Shaping a minibinder against Cas2

The target is Cas2 from Bacillales, a CRISPR-associated endoribonuclease of a family that helps bacteria acquire new spacers.

Target sequence: MRRYVIVSYDISDPRRWRKVYKIVRGYGTHIQYSVFLCQLTERDEAELRELLLDVIHHSMDQVIFARLGTVQSKAAERNMTCIGRDFVPMDLKGFVF

The binder is a miniprotein of 63 residues with three helices.

Starting sequence: DQVIEDLAEAINENFGNDQVMILGFANFLSSVLDRTGRPFASLSRDEIFEVVREFKAEVARRQ

The two are predicted to dock like this:
Amino acid sequence: MRRYVIVSYDISDPRRWRKVYKIVRGYGTHIQYSVFLCQLTERDEAELRELLLDVIHHSMDQVIFARLGTVQSKAAERNMTCIGRDFVPMDLKGFVF
Amino acid sequence: DQVIEDLAEAINENFGNDQVMILGFANFLSSVLDRTGRPFASLSRDEIFEVVREFKAEVARRQ
Repeated sequence: MRRYVIVSYDISDPRRWRKVYKIVRGYGTHIQYSVFLCQLTERDEAELRELLLDVIHHSMDQVIFARLGTVQSKAAERNMTCIGRDFVPMDLKGFVF
Repeated sequence: DQVIEDLAEAINENFGNDQVMILGFANFLSSVLDRTGRPFASLSRDEIFEVVREFKAEVARRQ
């Protein structure tokens, strides 16, 4: 099943930033600077994650995947996942819906 | 893809590069789609912008 996913990244190094950009542009449409809208199957998302994990700095960089419109249990707030440095739900506490 | 262009327009016009707001909006939009059972691709431009307005109103209420 293919779904829309907003991919937003924060990469601290310009060389890694360019590598991440080139990877993500193969999966979606650039919206602005570090934000893409991608249409991904589960396989595509897994592949994208693996490619990005090979490039990013695991403590300095962050990539957030925000899935759009998937009906799931009450755990649907988990439609947002990340790689790299931890994403704290508190960063969005006013916007958890 | 028109829905992608409409979403990009909505984000750029309303949130710019404010990543927290963009991600908050994405979370809000996802909850609306889950609640209504509608796929993202079915949304018209007007519907996307209505969700933006609803999100902004909710943000204002929480301040």

The site spans a set of target strands, including Y4, I31, Q32, V35, L37 and I64, the loop carrying L68 and G69, and the C-terminal stretch from L92 to F97. All structures and binding outcomes described here are computed predictions, and none comes from an experiment. Each mutant is compared with its parent, the best design up to that point, which at first is the starting sequence.

The mutant I22T gives a predicted loss in binding. In the parent, I22 of the binder's second helix rests against target V35. Threonine keeps the branched shape but is smaller and more polar, and here it leaves V35 and only brushes target Q32. It seems to surrender a hydrophobic contact without a firm replacement in this setting, so the parent is kept.

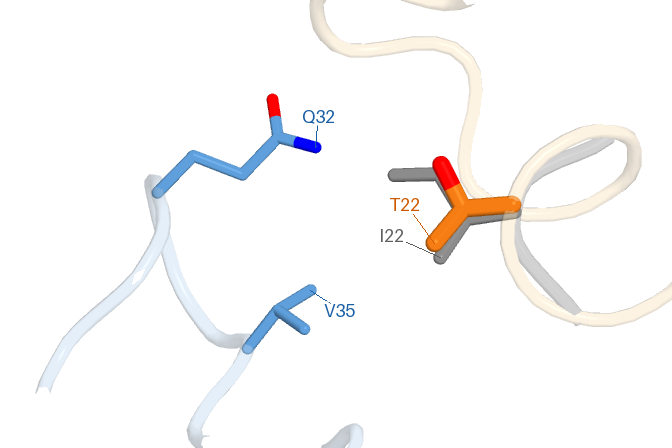
I22T beside target Q32 and V35, with the old side chain gray, the new one orange and target residues blue. Here and below, any dashes link polar atoms that lie close in one sampled model; the discussion ignores those that don't recur across predictions.

D34F brings a large predicted loss. Binder D34, further along the second helix, makes only light contact with target G69, T70 and N79, yet with phenylalanine in its place the complex cannot be modelled with confidence. This polar edge probably suits a small carboxylate better than a bulky ring that cannot form ordinary hydrogen bonds.

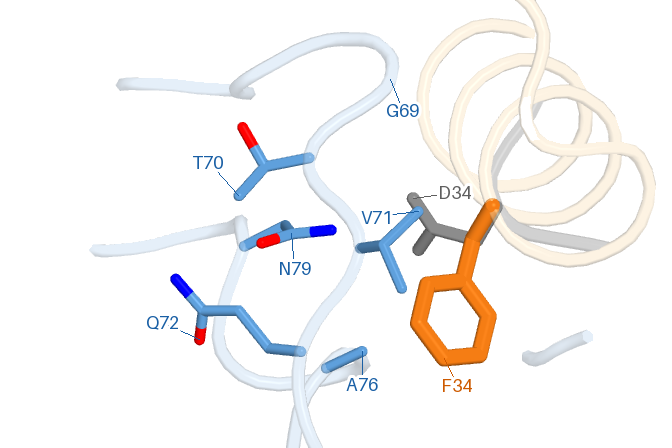
D34F laid onto the parent's pose, with target G69, T70 and N79.

For L33Y, the predicted loss is also large. Leucine at this second-helix position lies against target L68 and G69, whereas tyrosine finds no lasting contact. Elsewhere binder I22 gains target I6, and binder A41 parts from target Y4. The longer, stiffer aromatic side chain apparently cannot settle against the loop as leucine does.

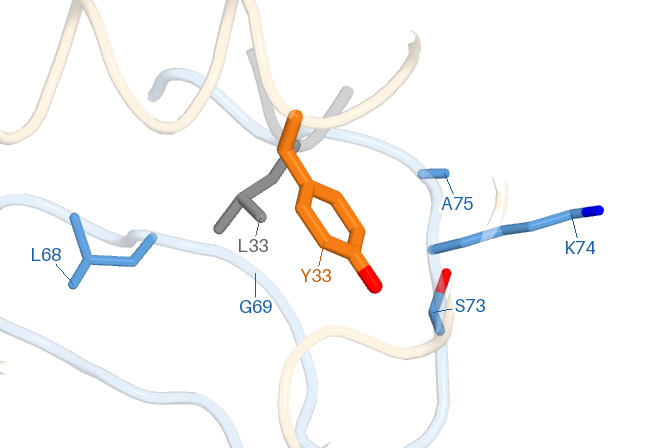
L33Y near target L68, G69, S73 and K74.

The double mutant L7A/A41G shows a large predicted loss. In the parent, L7 of the first helix meets target L37, and A41, in a binder loop, meets target Y4. The mutant has no reliable binding geometry. Both mutations remove nonpolar surface, and glycine may also loosen the loop, but their effects cannot be separated.

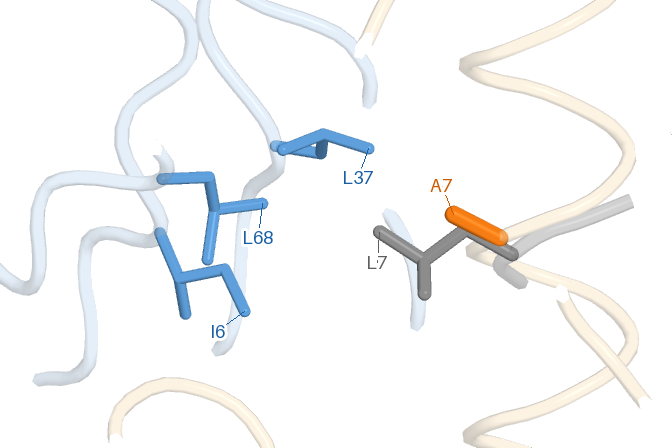
L7A with target I6, L37 and L68.

N12I/S30R likewise produces a large predicted loss. Binder N12, in the first helix, only grazes target I31 and Q32. Binder S30, in the second, hydrogen bonds to target N79 and to the backbone of target R67 and G69. The mutant's placement is uncertain. Arginine is probably too long to reproduce serine's close-range bonds, although the isoleucine may share responsibility.

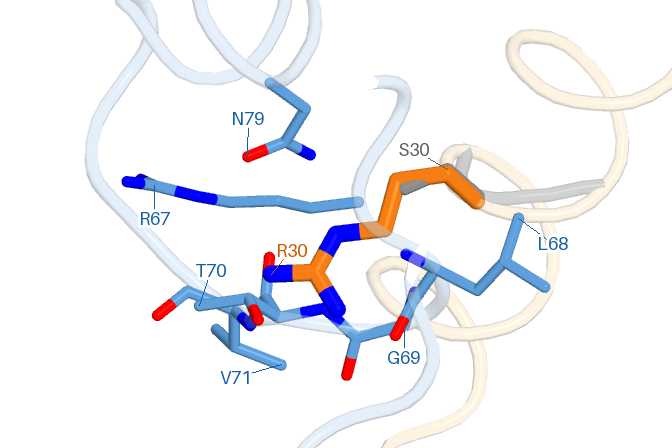
S30R laid onto the parent's pose, with target R67, L68, G69 and N79.

F40Y adds just a hydroxyl group, and the result is a large predicted loss. Binder F40 sits in a loop, its ring against target Y4 and L68. With tyrosine, no dependable complex emerges. A plausible explanation is that the hydroxyl has neither room nor a hydrogen-bonding partner among these nonpolar surfaces.

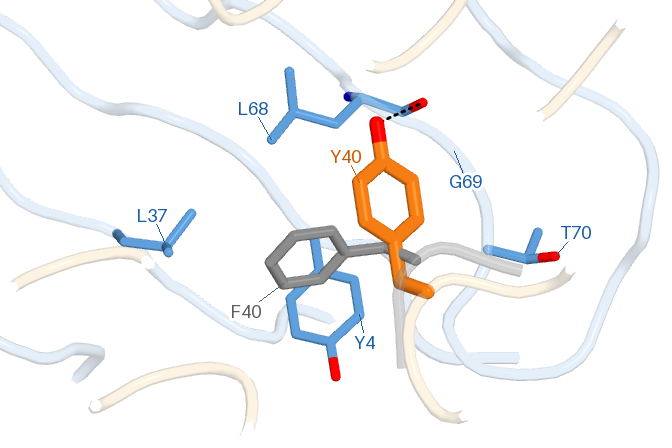
F40Y with target Y4, L37 and L68.

A large predicted loss follows L23D. From the second helix, binder L23 nestles among target I64, M80 and L92, and the aspartate mutant cannot be positioned confidently. Burying a carboxylate means stripping away its water, and these hydrophobic neighbours would offer little in return.

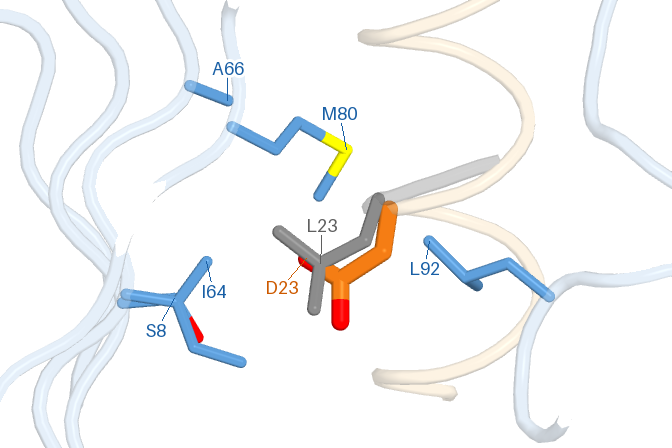
L23D laid onto the parent's pose, with target I64, M80 and L92.

With I22K/L29I, predicted binding suffers a large loss. Both positions lie in the second helix, where I22 contacts target V35 and L29 contacts target L68. How the mutant would sit is unresolved. Lysine brings a long, charged chain to a nonpolar contact, while isoleucine moves the branch closer to the helix backbone; either could disturb the fit.

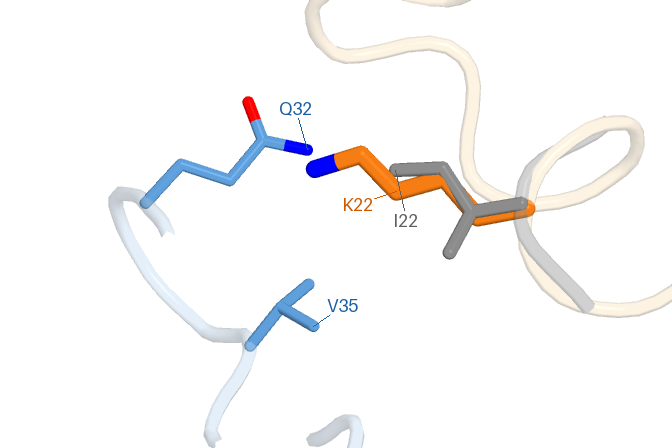
I22K laid onto the parent's pose, with target Q32 and V35.

L23F/A41G registers a large predicted loss as well. The parent's contacts, L23 with target I64, M80 and L92 and A41 with target Y4, give way to an uncertain complex. Phenylalanine stays hydrophobic but may be too large for the space. Because A41G appears in both this mutant and L7A/A41G, the glycine could also account for the result.

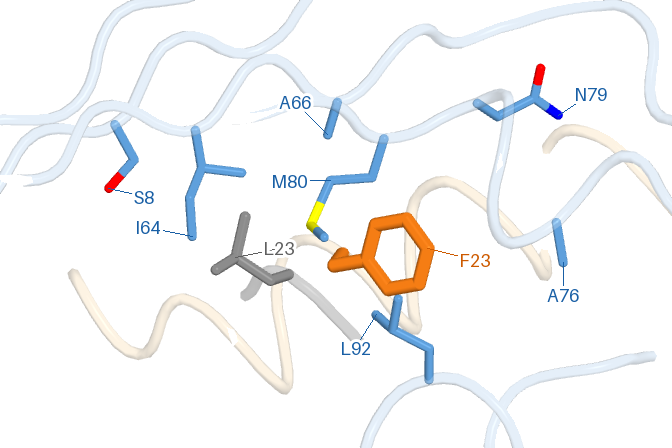
L23F among target I64, A66, M80 and L92.

The outcome for V3T/E58D is a predicted loss. Binder V3, in the first helix, touches target Y4, and binder E58, in the third, lies against target F97. Neither replacement holds a consistent contact. Binder N17, L23 and F28 also lose their links to target Q32, L92 and F97, respectively. Threonine replaces a methyl with a hydroxyl and aspartate is a carbon shorter than glutamate, so each may offer less surface to an aromatic ring.

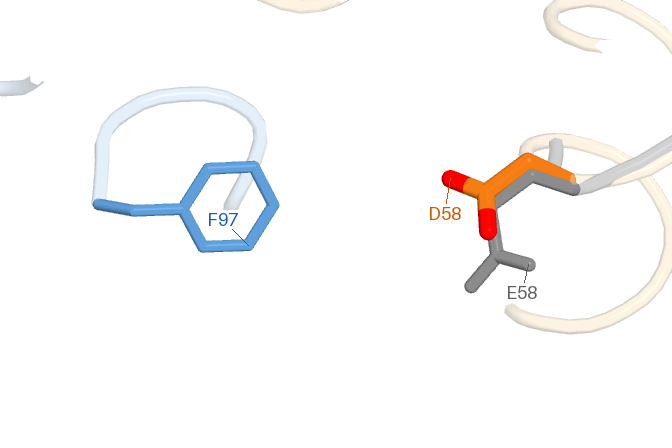
E58D beside target F97.

L29N on its own causes a large predicted loss. The parent's leucine presses against target L68, while the asparagine mutant has no trustworthy placement. A polar amide is probably a poor partner for that leucine, and asparagine is also less favorable within a helix.

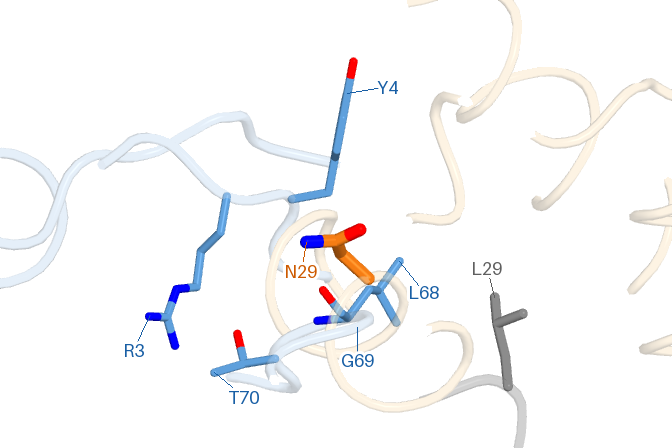
L29N laid onto the parent's pose, with target Y4, L68 and G69.

I11K/A26E incurs a large predicted loss. Binder I11, in the first helix, contacts target I31, and binder A26, in the second, sits just within reach of target I6, A66 and L68. The mutant's binding mode is left in doubt. Each mutation puts a charge against hydrophobic residues, and glutamate also needs more room than alanine, so either may be responsible.

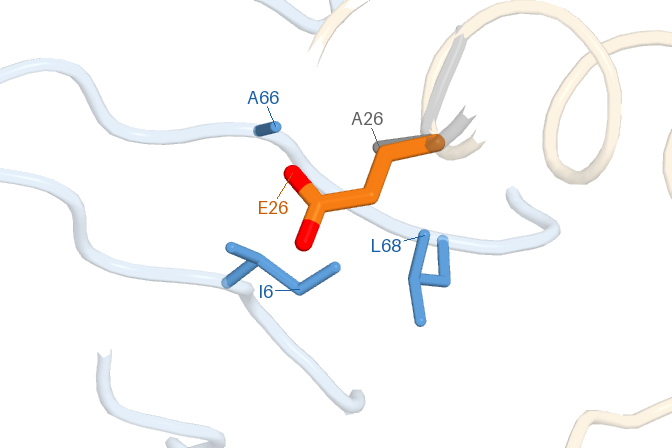
A26E laid onto the parent's pose, with target I6, A66 and L68.

Shrinking two side chains in I22S/A26G also leads to a large predicted loss. The parent has I22 against target V35 and A26 close to target I6, A66 and L68, but the mutant yields no convincing complex. Serine offers little nonpolar surface, and glycine may leave a gap or destabilize the second helix. Their separate contributions are unknown.

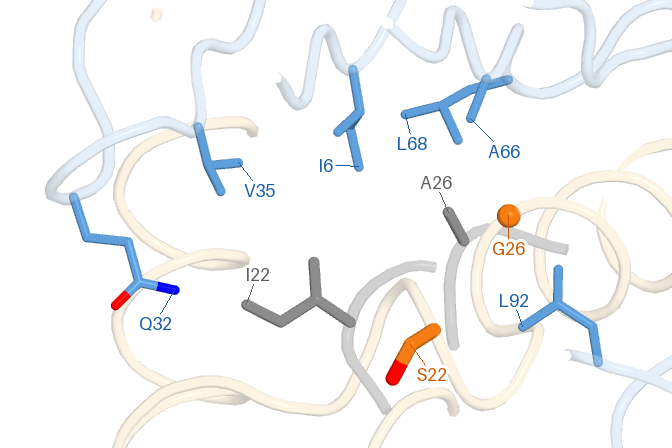
I22S/A26G laid onto the parent's pose, with target I6, Q32, V35, A66 and L68.

I4L, an exchange between isomers, gives a predicted loss. Isoleucine in the binder's first helix reaches target Y4, T29 and L37. Leucine retains Y4 and L37 but misses T29. With size and hydrophobicity almost unchanged, the position of the branch appears to matter.

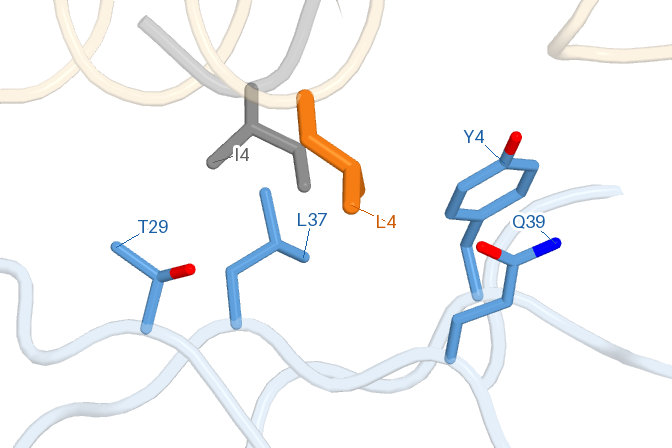
I4L with target Y4, T29, L37 and Q39.

F40I comes out as a predicted loss. Isoleucine still meets target Y4 and L68, as phenylalanine does. However, binder I4 loses target T29 and binder A41 loses target Y4, while binder D1 and I22 gain packing with target Y4 and I6, respectively. These offsetting shifts do not clearly explain the result, though the flat ring may support its surroundings better. The starting design remains the parent.

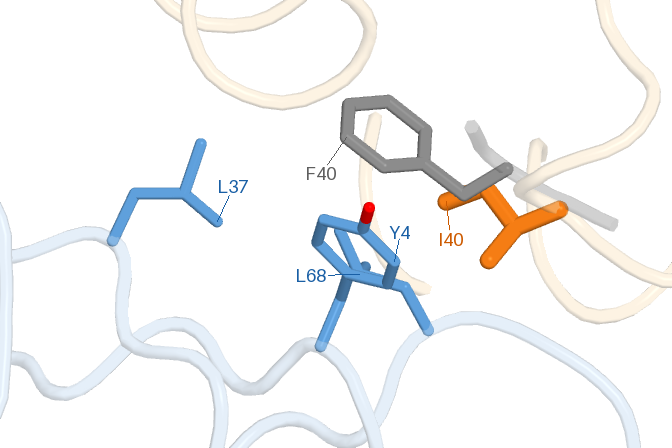
F40I with target Y4, L37 and L68.

G24I yields a large predicted gain. Glycine, lacking a side chain, scarcely reaches target L92, F95 and F97 from the second helix, whereas isoleucine packs against all of them. Elsewhere, binder Q19 adds a hydrogen bond to the backbone of target Y9 and a contact with target V35, and binder I22 reaches target Q32. Binder L23 gives up target L92, and binder R62 loses its bond to the backbone of target G94. Isoleucine most likely fills a vacant hydrophobic space, and replacing glycine may also steady the helix. This mutant becomes the parent.

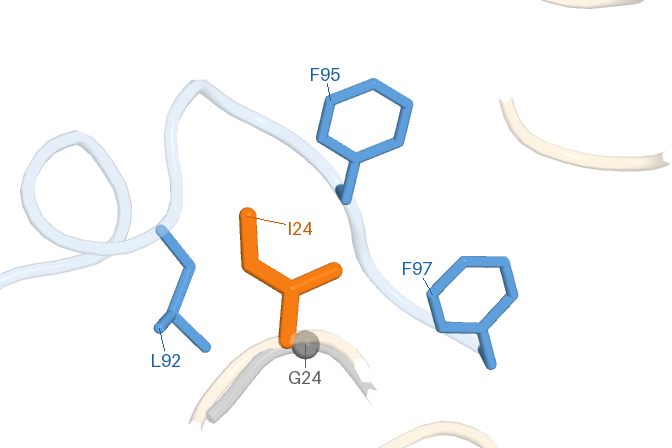
G24I with target L92, F95 and F97.

Made on that parent, I4R/L7A shows a large predicted loss. In the first helix, I4 had covered target Y4, T29 and L37, with L7 also against L37. The mutant cannot be placed reliably. Introducing a charge and trimming its neighbour probably dismantles this hydrophobic patch, though neither mutation is tested alone. The parent stays as it is.

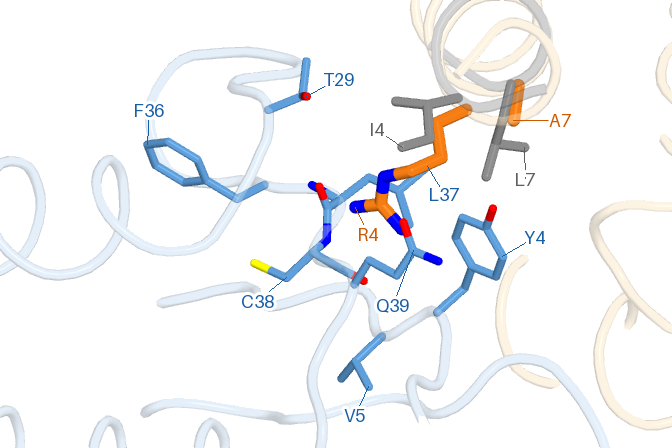
I4R/L7A laid onto the parent's pose, with target Y4, T29, L37 and Q39.

N17D/I22T delivers a predicted gain over the parent carrying G24I. Binder N17, in the loop before the second helix, has a backbone hydrogen bond with target Q32, which D17 only skims. At binder position 22, isoleucine lies against target Q32 and V35; threonine leaves V35 but both contacts and hydrogen bonds to Q32. Binder I11 and N12 lose their links to target I31.

I22T alone gives a predicted loss in the starting design, where it forms no such hydrogen bond. Its value therefore seems to depend on context, perhaps because binder Q19 now covers target V35. N17D is never tested alone, so the gain belongs to the pair, and both are carried forward.

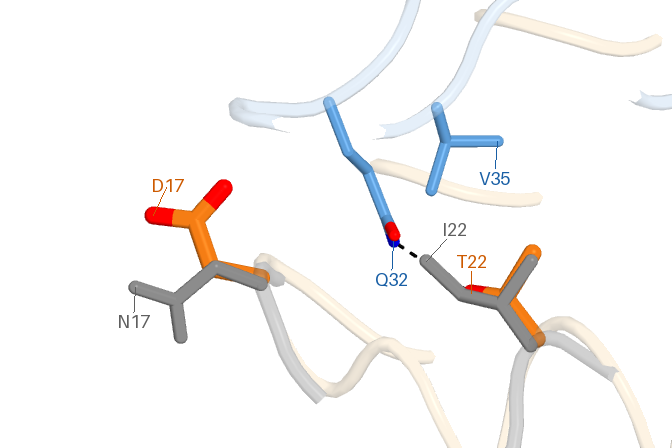
N17D/I22T with target Q32 and V35.

The best design overall is N17D/I22T/G24I, with a confidently modelled interface and a large predicted gain over the start.

Final sequence: DQVIEDLAEAINENFGDDQVMTLIFANFLSSVLDRTGRPFASLSRDEIFEVVREFKAEVARRQ

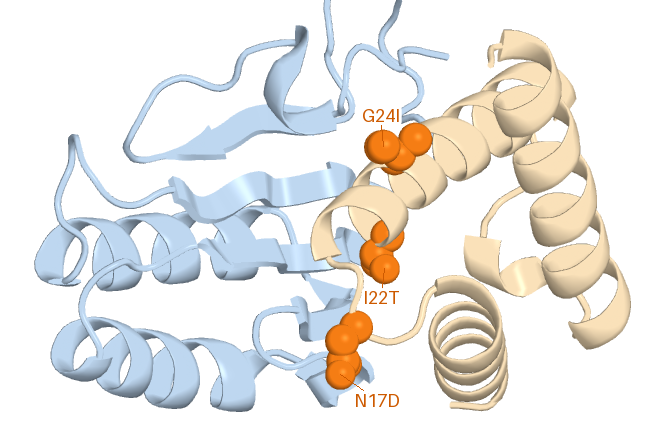
The final complex, with the target pale blue, the binder pale orange and the mutated side chains as orange spheres.

The predictions favor a binder whose second helix presents closely fitted hydrophobic side chains. Isoleucine at binder position 24, against target L92, F95 and F97, is the clearest improvement. Leucine suits position 23, beside target I64 and M80, and positions 29 and 33, against target L68. Around target Y4 and L37, the favored binder residues are I4 and F40, supported by V3, L7 and A41. Binder F28, F55, E58, V59 and R62 complete the cover of target F95 and F97.

At the polar edges, the models favor compact hydrogen-bonding groups: binder Q19 toward target S8 and Y9, and binder S30 and D34 toward the target's R67 to T70 segment and N79. Threonine at binder position 22 suits target Q32 in the company of D17 and I24, but is disfavored in the starting background.

The predictions argue against charged or polar groups on the hydrophobic patches, as in L23D, L29N and F40Y, and against aromatic rings at binder positions 33 and 34. The double mutants add a less certain caution against trimming existing contacts or introducing glycine. Added bulk is favored where a hydrophobic space stands empty, while at occupied positions even a similar side chain can lower predicted binding.